Reading a minibinder interface on a DUF4298 protein

The target is a DUF4298 domain-containing protein from the bacterial family Propionibacteriaceae. Its binding site is built from helices, which present a stretch of mostly hydrophobic surface with charged side chains along its borders. The binder is a helical miniprotein of 75 residues.

Target sequence: MPREDARTSQGTGAGQDDRITRVTTMEQRLNRTRDLVDRLDALLDEFERNEPARRELSSYYSSQEWFDDMAAQEAGQIPTDVPCGVLSEDAAFDLFGDHLRTAIRMLELGTAMVKER

Starting binder sequence: SSNKSEAEARAEAIAFLTRAQIWITEALESGLVSIDEGTKERLRKTAGEDKEVAEEYGAPASYRAAELLEAQLNS

Modelled complex:
Amino acid sequence: MPREDARTSQGTGAGQDDRITRVTTMEQRLNRTRDLVDRLDALLDEFERNEPARRELSSYYSSQEWFDDMAAQEAGQIPTDVPCGVLSEDAAFDLFGDHLRTAIRMLELGTAMVKER
Amino acid sequence: SSNKSEAEARAEAIAFLTRAQIWITEALESGLVSIDEGTKERLRKTAGEDKEVAEEYGAPASYRAAELLEAQLNS
């Protein structure tokens, strides 16, 4: 029999504390990673579901109706309690630019993730 | 924890890349937005990497989407 039991507090207590710390840390990493994946998947589903609406909005901005509606707003023909942010050229430019920037970020992140394994 | 195989997770990731490539190509084709040359250069590099990924994993639809993005960036 060894003079020291392999279950002594020197070997057992330190090893058990290291195990508890490791398991706790890895559990936290698991939960955080799961949360990020689930939230991103939900947002991607919403993006895909909204694509027909976004394309309709894009078509509106290049249509005669948008120009006519913008002119009507400038002529005071739209009640002031009707939100008209959609009739701003800046709103369209900013949104479509931001949409493109987001799509580029999604591609770059996705490519990096696939290459990491 | 994930119950997906590595191959299944990879296929889902490649499908995601394909959707993003199409979104970017369609946005650029619209003519409503533009990107600076630095961003174009970054995307050309990424599209080249995506073609390599598509070849490695036998994903011809993803390869074609990356090719179309490259063509758009060079037009």
């Amino acid at each position: 029999m060894p003079r020291e039991d392999a279950r002594t507090s020197q070997g057992t207590g330190a090893g058990q504390d290291d195990r508890i710390t490791r398991v706790t840390t890895m559990e936290q990493r698991l939960n955080r990673t799961r949360d990020l994946v689930d939230r991103l998947d939900a947002l991607l589903d919403e993006f895909e579901r909204n694509e027909p609406a976004r394309r309709e909005l894009s078509s509106y901005y290049s249509s005669q109706e948008w120009f006519d509606d913008m002119a009507a707003q400038e002529a005071g023909q739209i009640p002031t309690d009707v939100p008209c942010g959609v009739l701003s050229e800046d709103a369209a430019f900013d949104l479509f630019g931001d949409h493109l920037r987001t799509a580029i970020r999604m591609l770059e992140l996705g490519t990096a993730m696939v290459k990491e394994r | 924890s994930s119950n997906k195989s590595e191959a299944e997770a990879r296929a889902e990731a490649i499908a995601f890349l394909t959707r993003a490539q199409i979104w970017i190509t369609e946005a650029l084709e619209s003519g409503l937005v533009s990107i600076d040359e630095g961003t174009k250069e970054r995307l050309r590099k990424t599209a080249g990497e995506d073609k390599e990924v598509a070849e490695e994993y036998g994903a011809p639809a993803s390869y074609r989407a990356a090719e179309l993005l490259e063509a758009q960036l060079n037009s």

All structures and outcomes here are computed predictions, and none has been tested experimentally.

In the starting design, the binder's first helix lies across the target's Leu100, Ala103, Ile104, Met106 and Leu107. A loop covers the target's Phe96, and the second helix runs along target residues from Ile104 to Lys115. Each round makes one or more substitutions in the incumbent, the best design so far, and is judged against it.

What does L43V do in the binder's second helix? It leaves the design about level by the score, so Leu43 stays. Both leucine and the shorter valine rest against the target's Ile104, which suggests that this contact tolerates some variation in size. Elsewhere, the binder's Trp23 gains a hydrogen bond to target Glu51, while its Leu17 and Glu49 lose some packing.

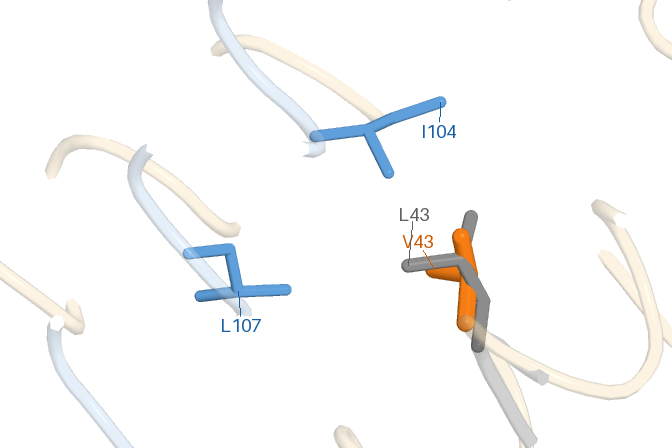
L43V beside target Ile104 and Leu107, with the old side chain in gray, the new one in orange and target residues in blue. Only one of the repeated predictions is pictured each time, with dashes for its possible hydrogen bonds; a bond that most other predictions lack is treated as absent in the text.

How do A20S, Q21T and E49M fare together? The variant is a poorer predicted binder and is set aside. The binder's Ser20 still meets target Leu107, but brings a hydroxyl to a hydrophobic surface, and its Thr21 only grazes the leucine that Gln21 leaned on. Binder Met49 lies against target Thr111 and Lys115 without the old salt bridge, although the binder's Glu52 picks up that lysine. A poorer fit around Leu107 is a plausible cause, but this round cannot separate the substitutions.

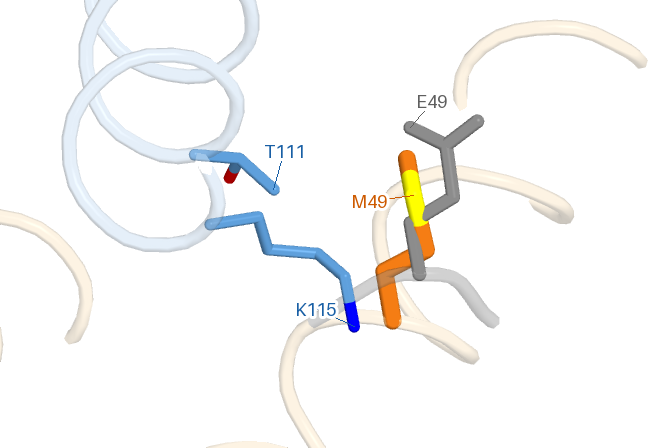
E49M with target Thr111 and Lys115.

What about reversing a charge with E49K? Predicted binding hardly moves, and the incumbent stands. The binder's Lys49 gives up the salt bridge to target Lys115 and settles against target Thr111. Once again the binder's Glu52 pairs with Lys115, which may make up for the loss.

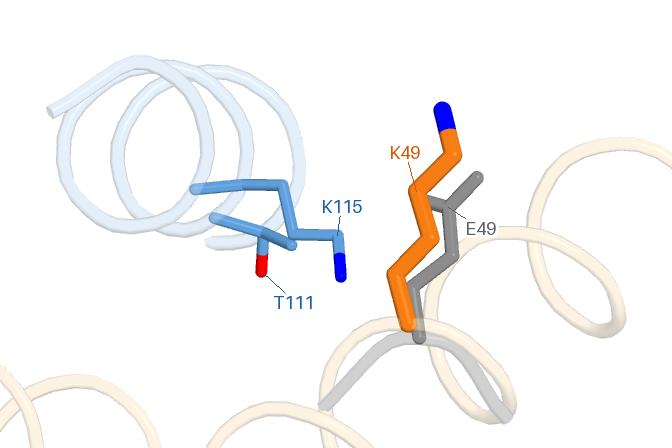
E49K with target Thr111 and Lys115.

Does S1M, at the binder's amino terminus, make a difference? By the score it makes essentially none, and it is not kept. Neither serine nor methionine holds a lasting contact with the target, so the added hydrophobic surface apparently goes unused.

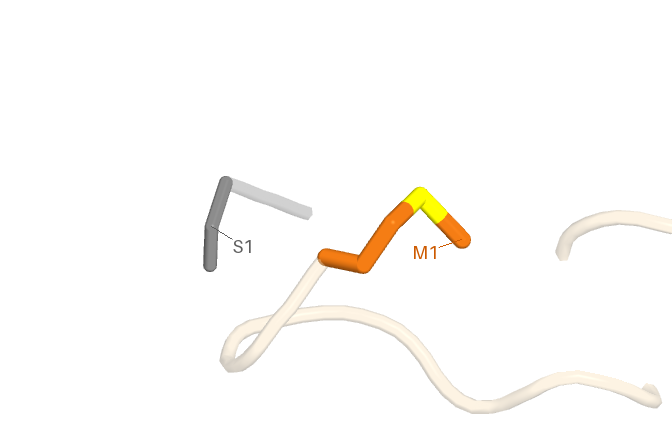
S1M, with the old binder laid onto the new pose and no target residue near enough to draw.

What happens with the neutral amide of E49N? The variant is expected to bind about as well as the incumbent, which stays. The binder's Asn49 touches target Lys115 but cannot form a salt bridge, and binder Glu52 again supplies one. Its Trp23 also gains a hydrogen bond to target Glu51, while its Arg42 loses packing against target Glu108. Position 49 seems not to need a charge when another acid is nearby.

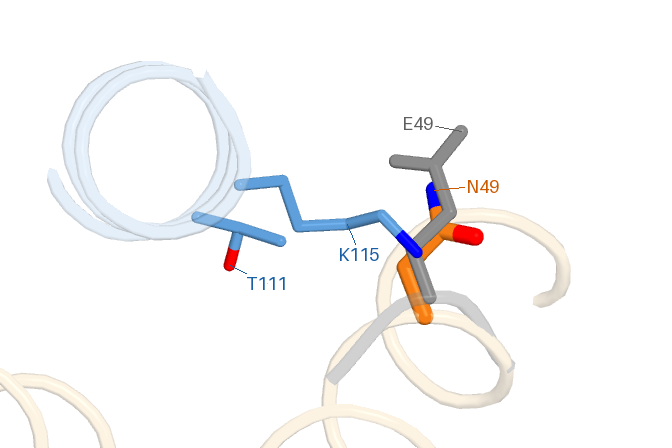
E49N with target Thr111 and Lys115.

How does a large aromatic ring behave in S2W? The complex is predicted to be about as stable as before, and Ser2 remains. Like its neighbor, this binder position has no steady contact with the target before or after the substitution.

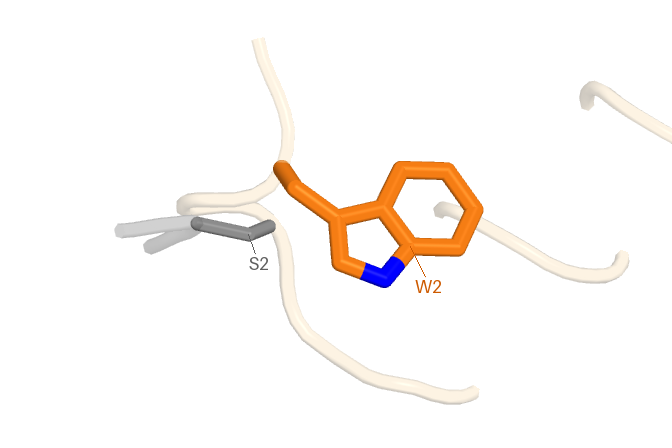
S2W, with the old binder laid onto the new pose and no target residue within drawing range.

What does A20L do in the first helix? It is predicted to stabilize the complex, and the variant becomes the incumbent. The binder's Ala20 touched only target Leu107, whereas Leu20 reaches Met106 as well. The larger hydrophobic side chain probably fills space that a methyl group left open, shielding more nonpolar surface from water. Farther along, binder Ile35 gains contact with target Ile104, and binder Arg42 loses its packing against target Glu108.

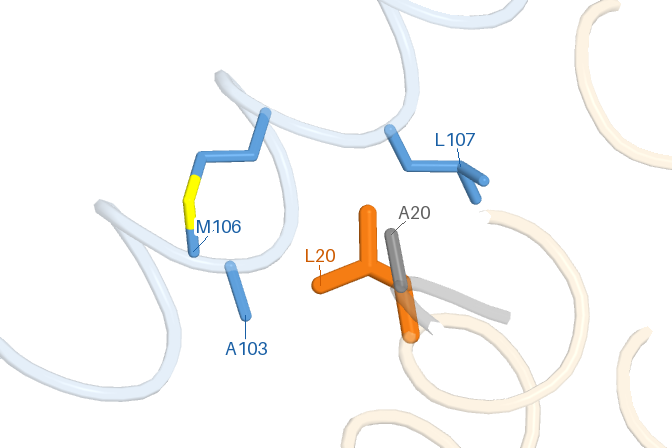
A20L with target Ala103, Met106 and Leu107.

Does the extra carbon of V53I matter? The two designs are roughly tied by the score, so valine stays. The binder's Val53 contacts target Val114 and Lys115, while Ile53 contacts just Val114. Here the added bulk finds no new partner.

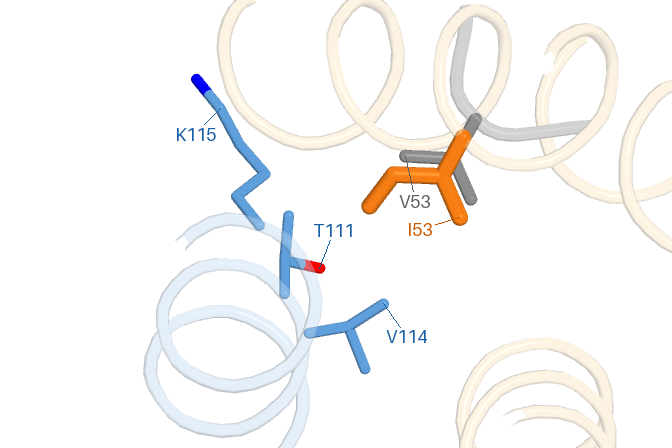
V53I with target Thr111, Val114 and Lys115.

What if A27E, L32I and V53I come together? This combination is superior by the score, and all three are carried forward. The binder's Ala27 scarcely reached target Leu100, but Glu27 lays its side chain against that leucine and forms a hydrogen bond to target His99, despite sitting near the like charge of target Glu51. Binder Ile32 only brushes target Ser58, Phe93 and Phe96, where Leu32 sat against Phe96, and binder Ile53 keeps valine's partners. The binder's Leu17 also reaches target Val114, and its Trp23 reaches target Glu48. The longer reach at position 27 is an attractive explanation, but no substitution can be credited alone.

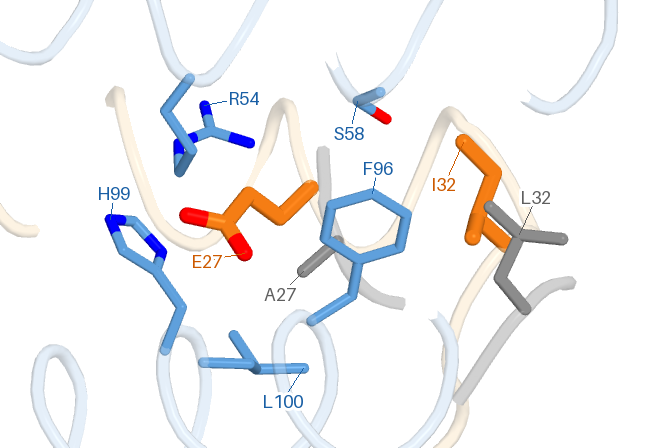
A27E and L32I with target Arg54, Ser58, Phe96, His99 and Leu100.

What follows when E27M removes that new charge? Expected binding is about the same, and Glu27 is retained. The binder's Met27 lies against target His99 and Leu100, losing both the hydrogen bond and the unfavorable pairing with target Glu51. Those effects may cancel, or the packing that both long side chains provide may be what counts.

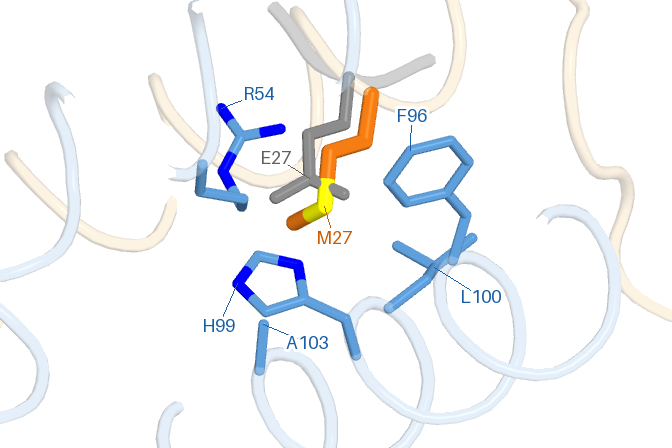
E27M with target Arg54, Phe96, His99, Leu100 and Ala103.

And E26Q, one position earlier? It is neither superior nor inferior by the score, and the incumbent holds. The binder's Glu26 forms a salt bridge with target Arg55, while Gln26 has no persistent partner. That bridge seems to contribute little, as is common where water competes for charged groups.

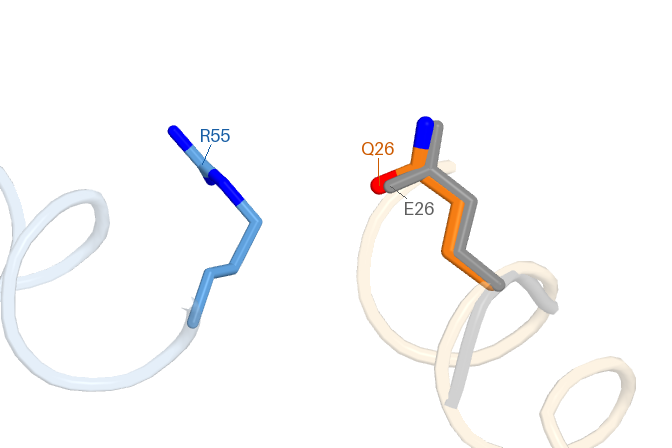
E26Q with target Arg55.

How does the design respond to Q21L, T46W and E49T? The result is a comparable predicted binder, and none of the three is kept. Binder Leu21 meets target Leu107 as glutamine did. Binder Trp46 keeps target Thr111 but trades Leu107 for Glu108 and Ala112. The binder's Thr49 touches target Thr111 and Lys115, leaving the salt bridge to binder Glu52, and its Thr39 loses target Ile104. The contacts appear to be rearranged without net benefit.

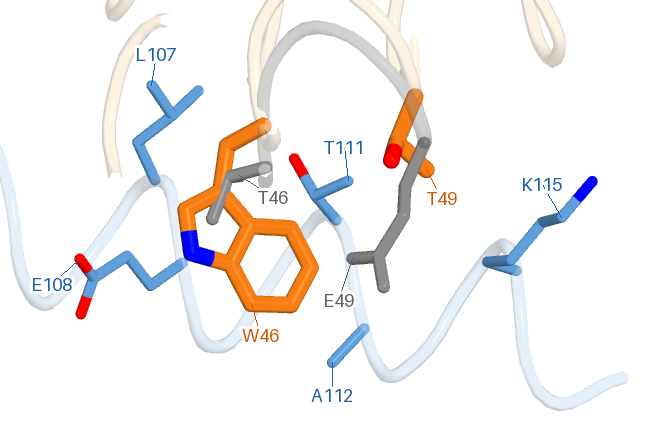
T46W and E49T with target Leu107, Glu108, Thr111, Ala112 and Lys115.

What comes of L17W, R19N and E27L? The variant is expected to be a much weaker binder and is dropped. Binder Trp17 remains over target Leu107, Gly110 and Thr111 but loses Val114, and binder Asn19 loses arginine's salt bridge to target Glu48. The binder's Leu27 touches target His99 and Leu100 without a hydrogen bond, while its Trp23 shifts from target Glu48 toward His99 and Ala103. Since methionine was tolerated at position 27, suspicion falls more on the bulky ring at 17 or the missing bridge at 19, though neither is tested alone.

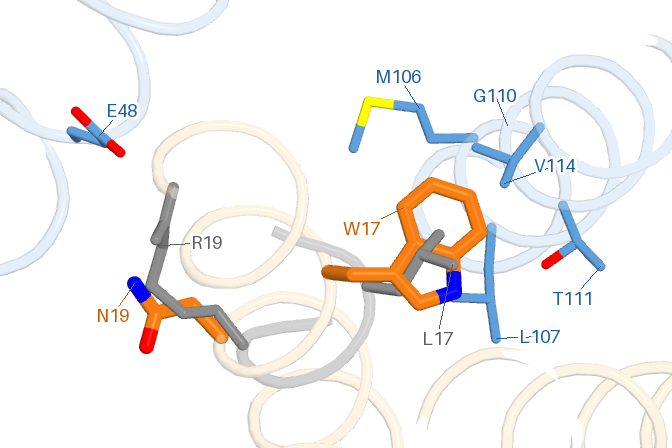
L17W and R19N with target Glu48, Leu107, Gly110, Thr111 and Val114.

What does exchanging a ring for a branched chain do in W23L? It gives a better predicted binder, which takes over as the incumbent. The binder's Trp23 lay against the target's acidic Glu48 and Glu51, whereas Leu23 sits against target His99. Binder Leu17 also loses target Val114, so the contacts alone do not explain the gain. Leucine may simply fit more comfortably than a large, rigid ring beside this charged border.

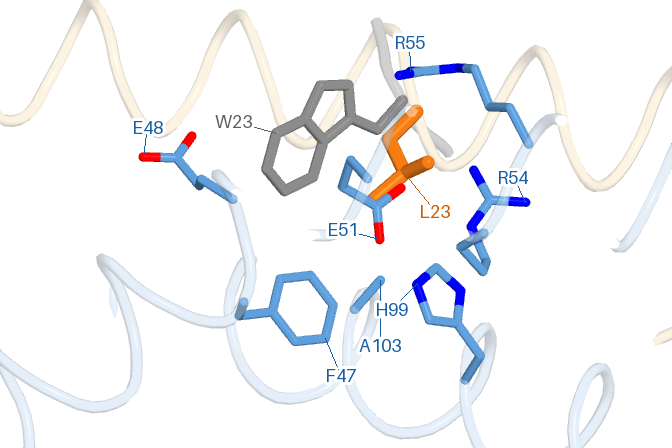
W23L with target Phe47, Glu48, Glu51, His99 and Ala103.

Where do E6A, T46V and I53L lead? Predicted stability is essentially unchanged, and so is the incumbent. Binder position 6 makes no regular contact in either form. The binder's Val46, similar in shape to threonine, keeps target Leu107 and Thr111 and adds Glu108, while its Leu53 keeps target Val114 and Lys115. These conservative replacements seem to do much the same job.

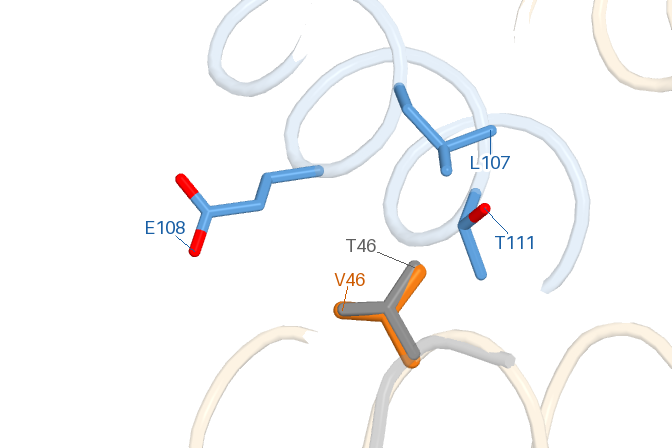
T46V with target Leu107, Glu108 and Thr111.

What is the effect of F16V? It is predicted to destabilize the complex, so Phe16 stays. The binder's phenylalanine extends to target Leu44 and Glu48, while valine makes no sustained contact. It is probably too short to span the gap, and its branching near the backbone is also less favorable in a helix.

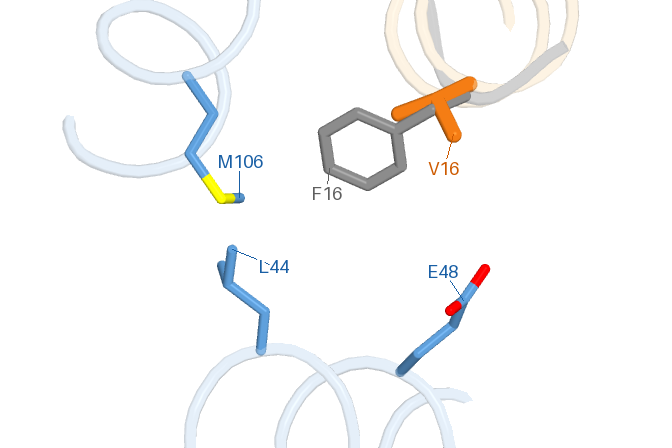
F16V with target Leu44, Glu48 and Met106.

How does I24E play out? The variant is far inferior by the score and is discarded. The binder's Ile24 nestles among target Leu100, Ala103, Ile104 and Leu107. With glutamate there, the binder cannot be placed reliably, so its new contacts are unknown. The likely problem is the cost of burying a charge among side chains that offer it no polar partner.

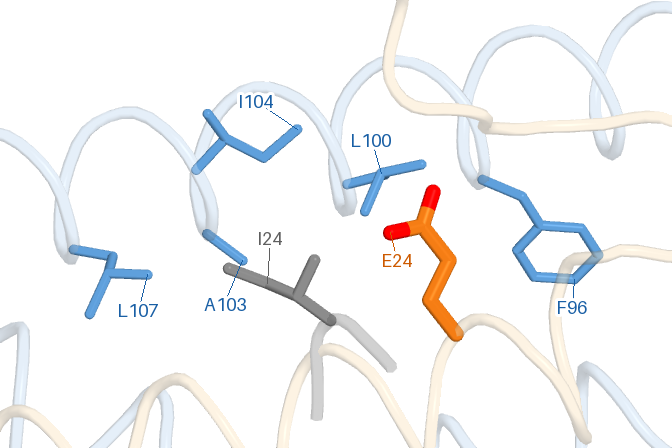
I24E laid onto the earlier design's pose, with target Phe96, Leu100, Ala103, Ile104 and Leu107.

What do E6S, L23W and E70L do as a set? They yield a poorer predicted binder, and the incumbent is retained. Binder positions 6 and 70 have no stable target contact before or after. The restored Trp23 touches target Glu51 as well as His99, and binder Glu27 loses both a salt bridge to target Arg54 and its proximity to Glu51. Tryptophan is the likeliest cause, since W23L alone showed a preference for leucine.

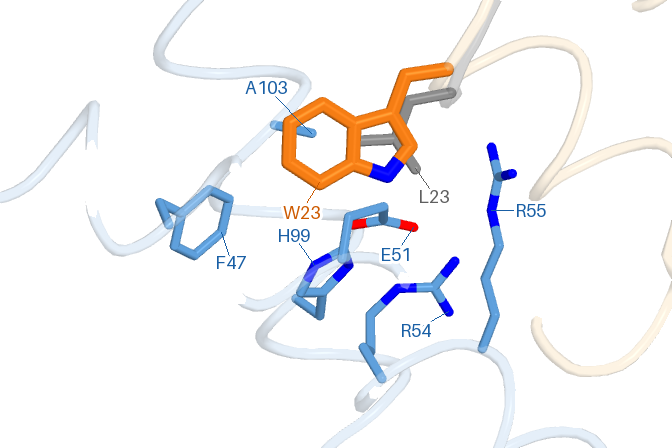
L23W with target Phe47, Glu51, Arg54 and His99.

The best design overall is the incumbent established by W23L. It carries A20L, W23L, A27E, L32I and V53I, is far superior to the starting design by the score, and has a confidently predicted interface.

Its sequence: SSNKSEAEARAEAIAFLTRLQILITEELESGIVSIDEGTKERLRKTAGEDKEIAEEYGAPASYRAAELLEAQLNS

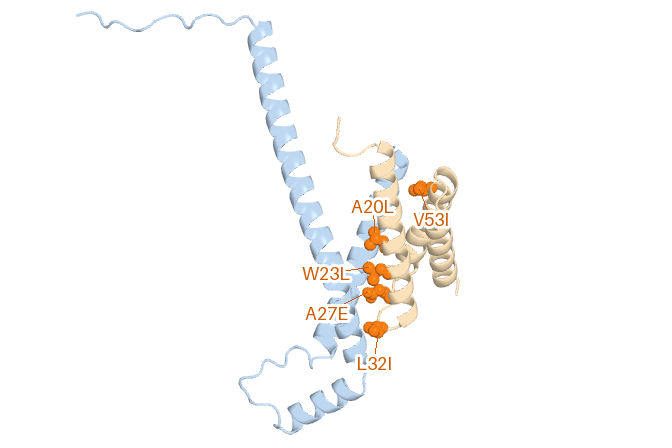
The whole final complex, with the target in pale blue, the binder in pale orange and side chains that differ from the start as orange spheres.

For this target, the predictions favor a first helix with a well-fitted hydrophobic face. The binder's Ile24 sits in the patch formed by target Leu100, Ala103, Ile104 and Leu107. Leucine is preferred to alanine at binder position 20, where it covers target Met106 and Leu107, and to tryptophan at 23, beside target His99. Position 16 benefits from phenylalanine's reach toward target Leu44, and at 27 either glutamate or methionine serves against target His99 and Leu100. The binder's Leu17 and Arg19 are prudent to keep, although the evidence comes only from a combined change.

The binder's loop adds hydrophobic cover through Val33 and Ile35, and its second helix accepts several alternatives at positions 43, 46, 49 and 53. The salt bridges from binder Glu26 and Glu49 each appear dispensable, the latter with Glu52 available to step in, and larger residues at the amino terminus bring no predicted gain. What the predictions advise against is a charge at position 24, a short side chain at 16, a bulky ring at 23 and, more tentatively, small polar residues facing the target's Leu107.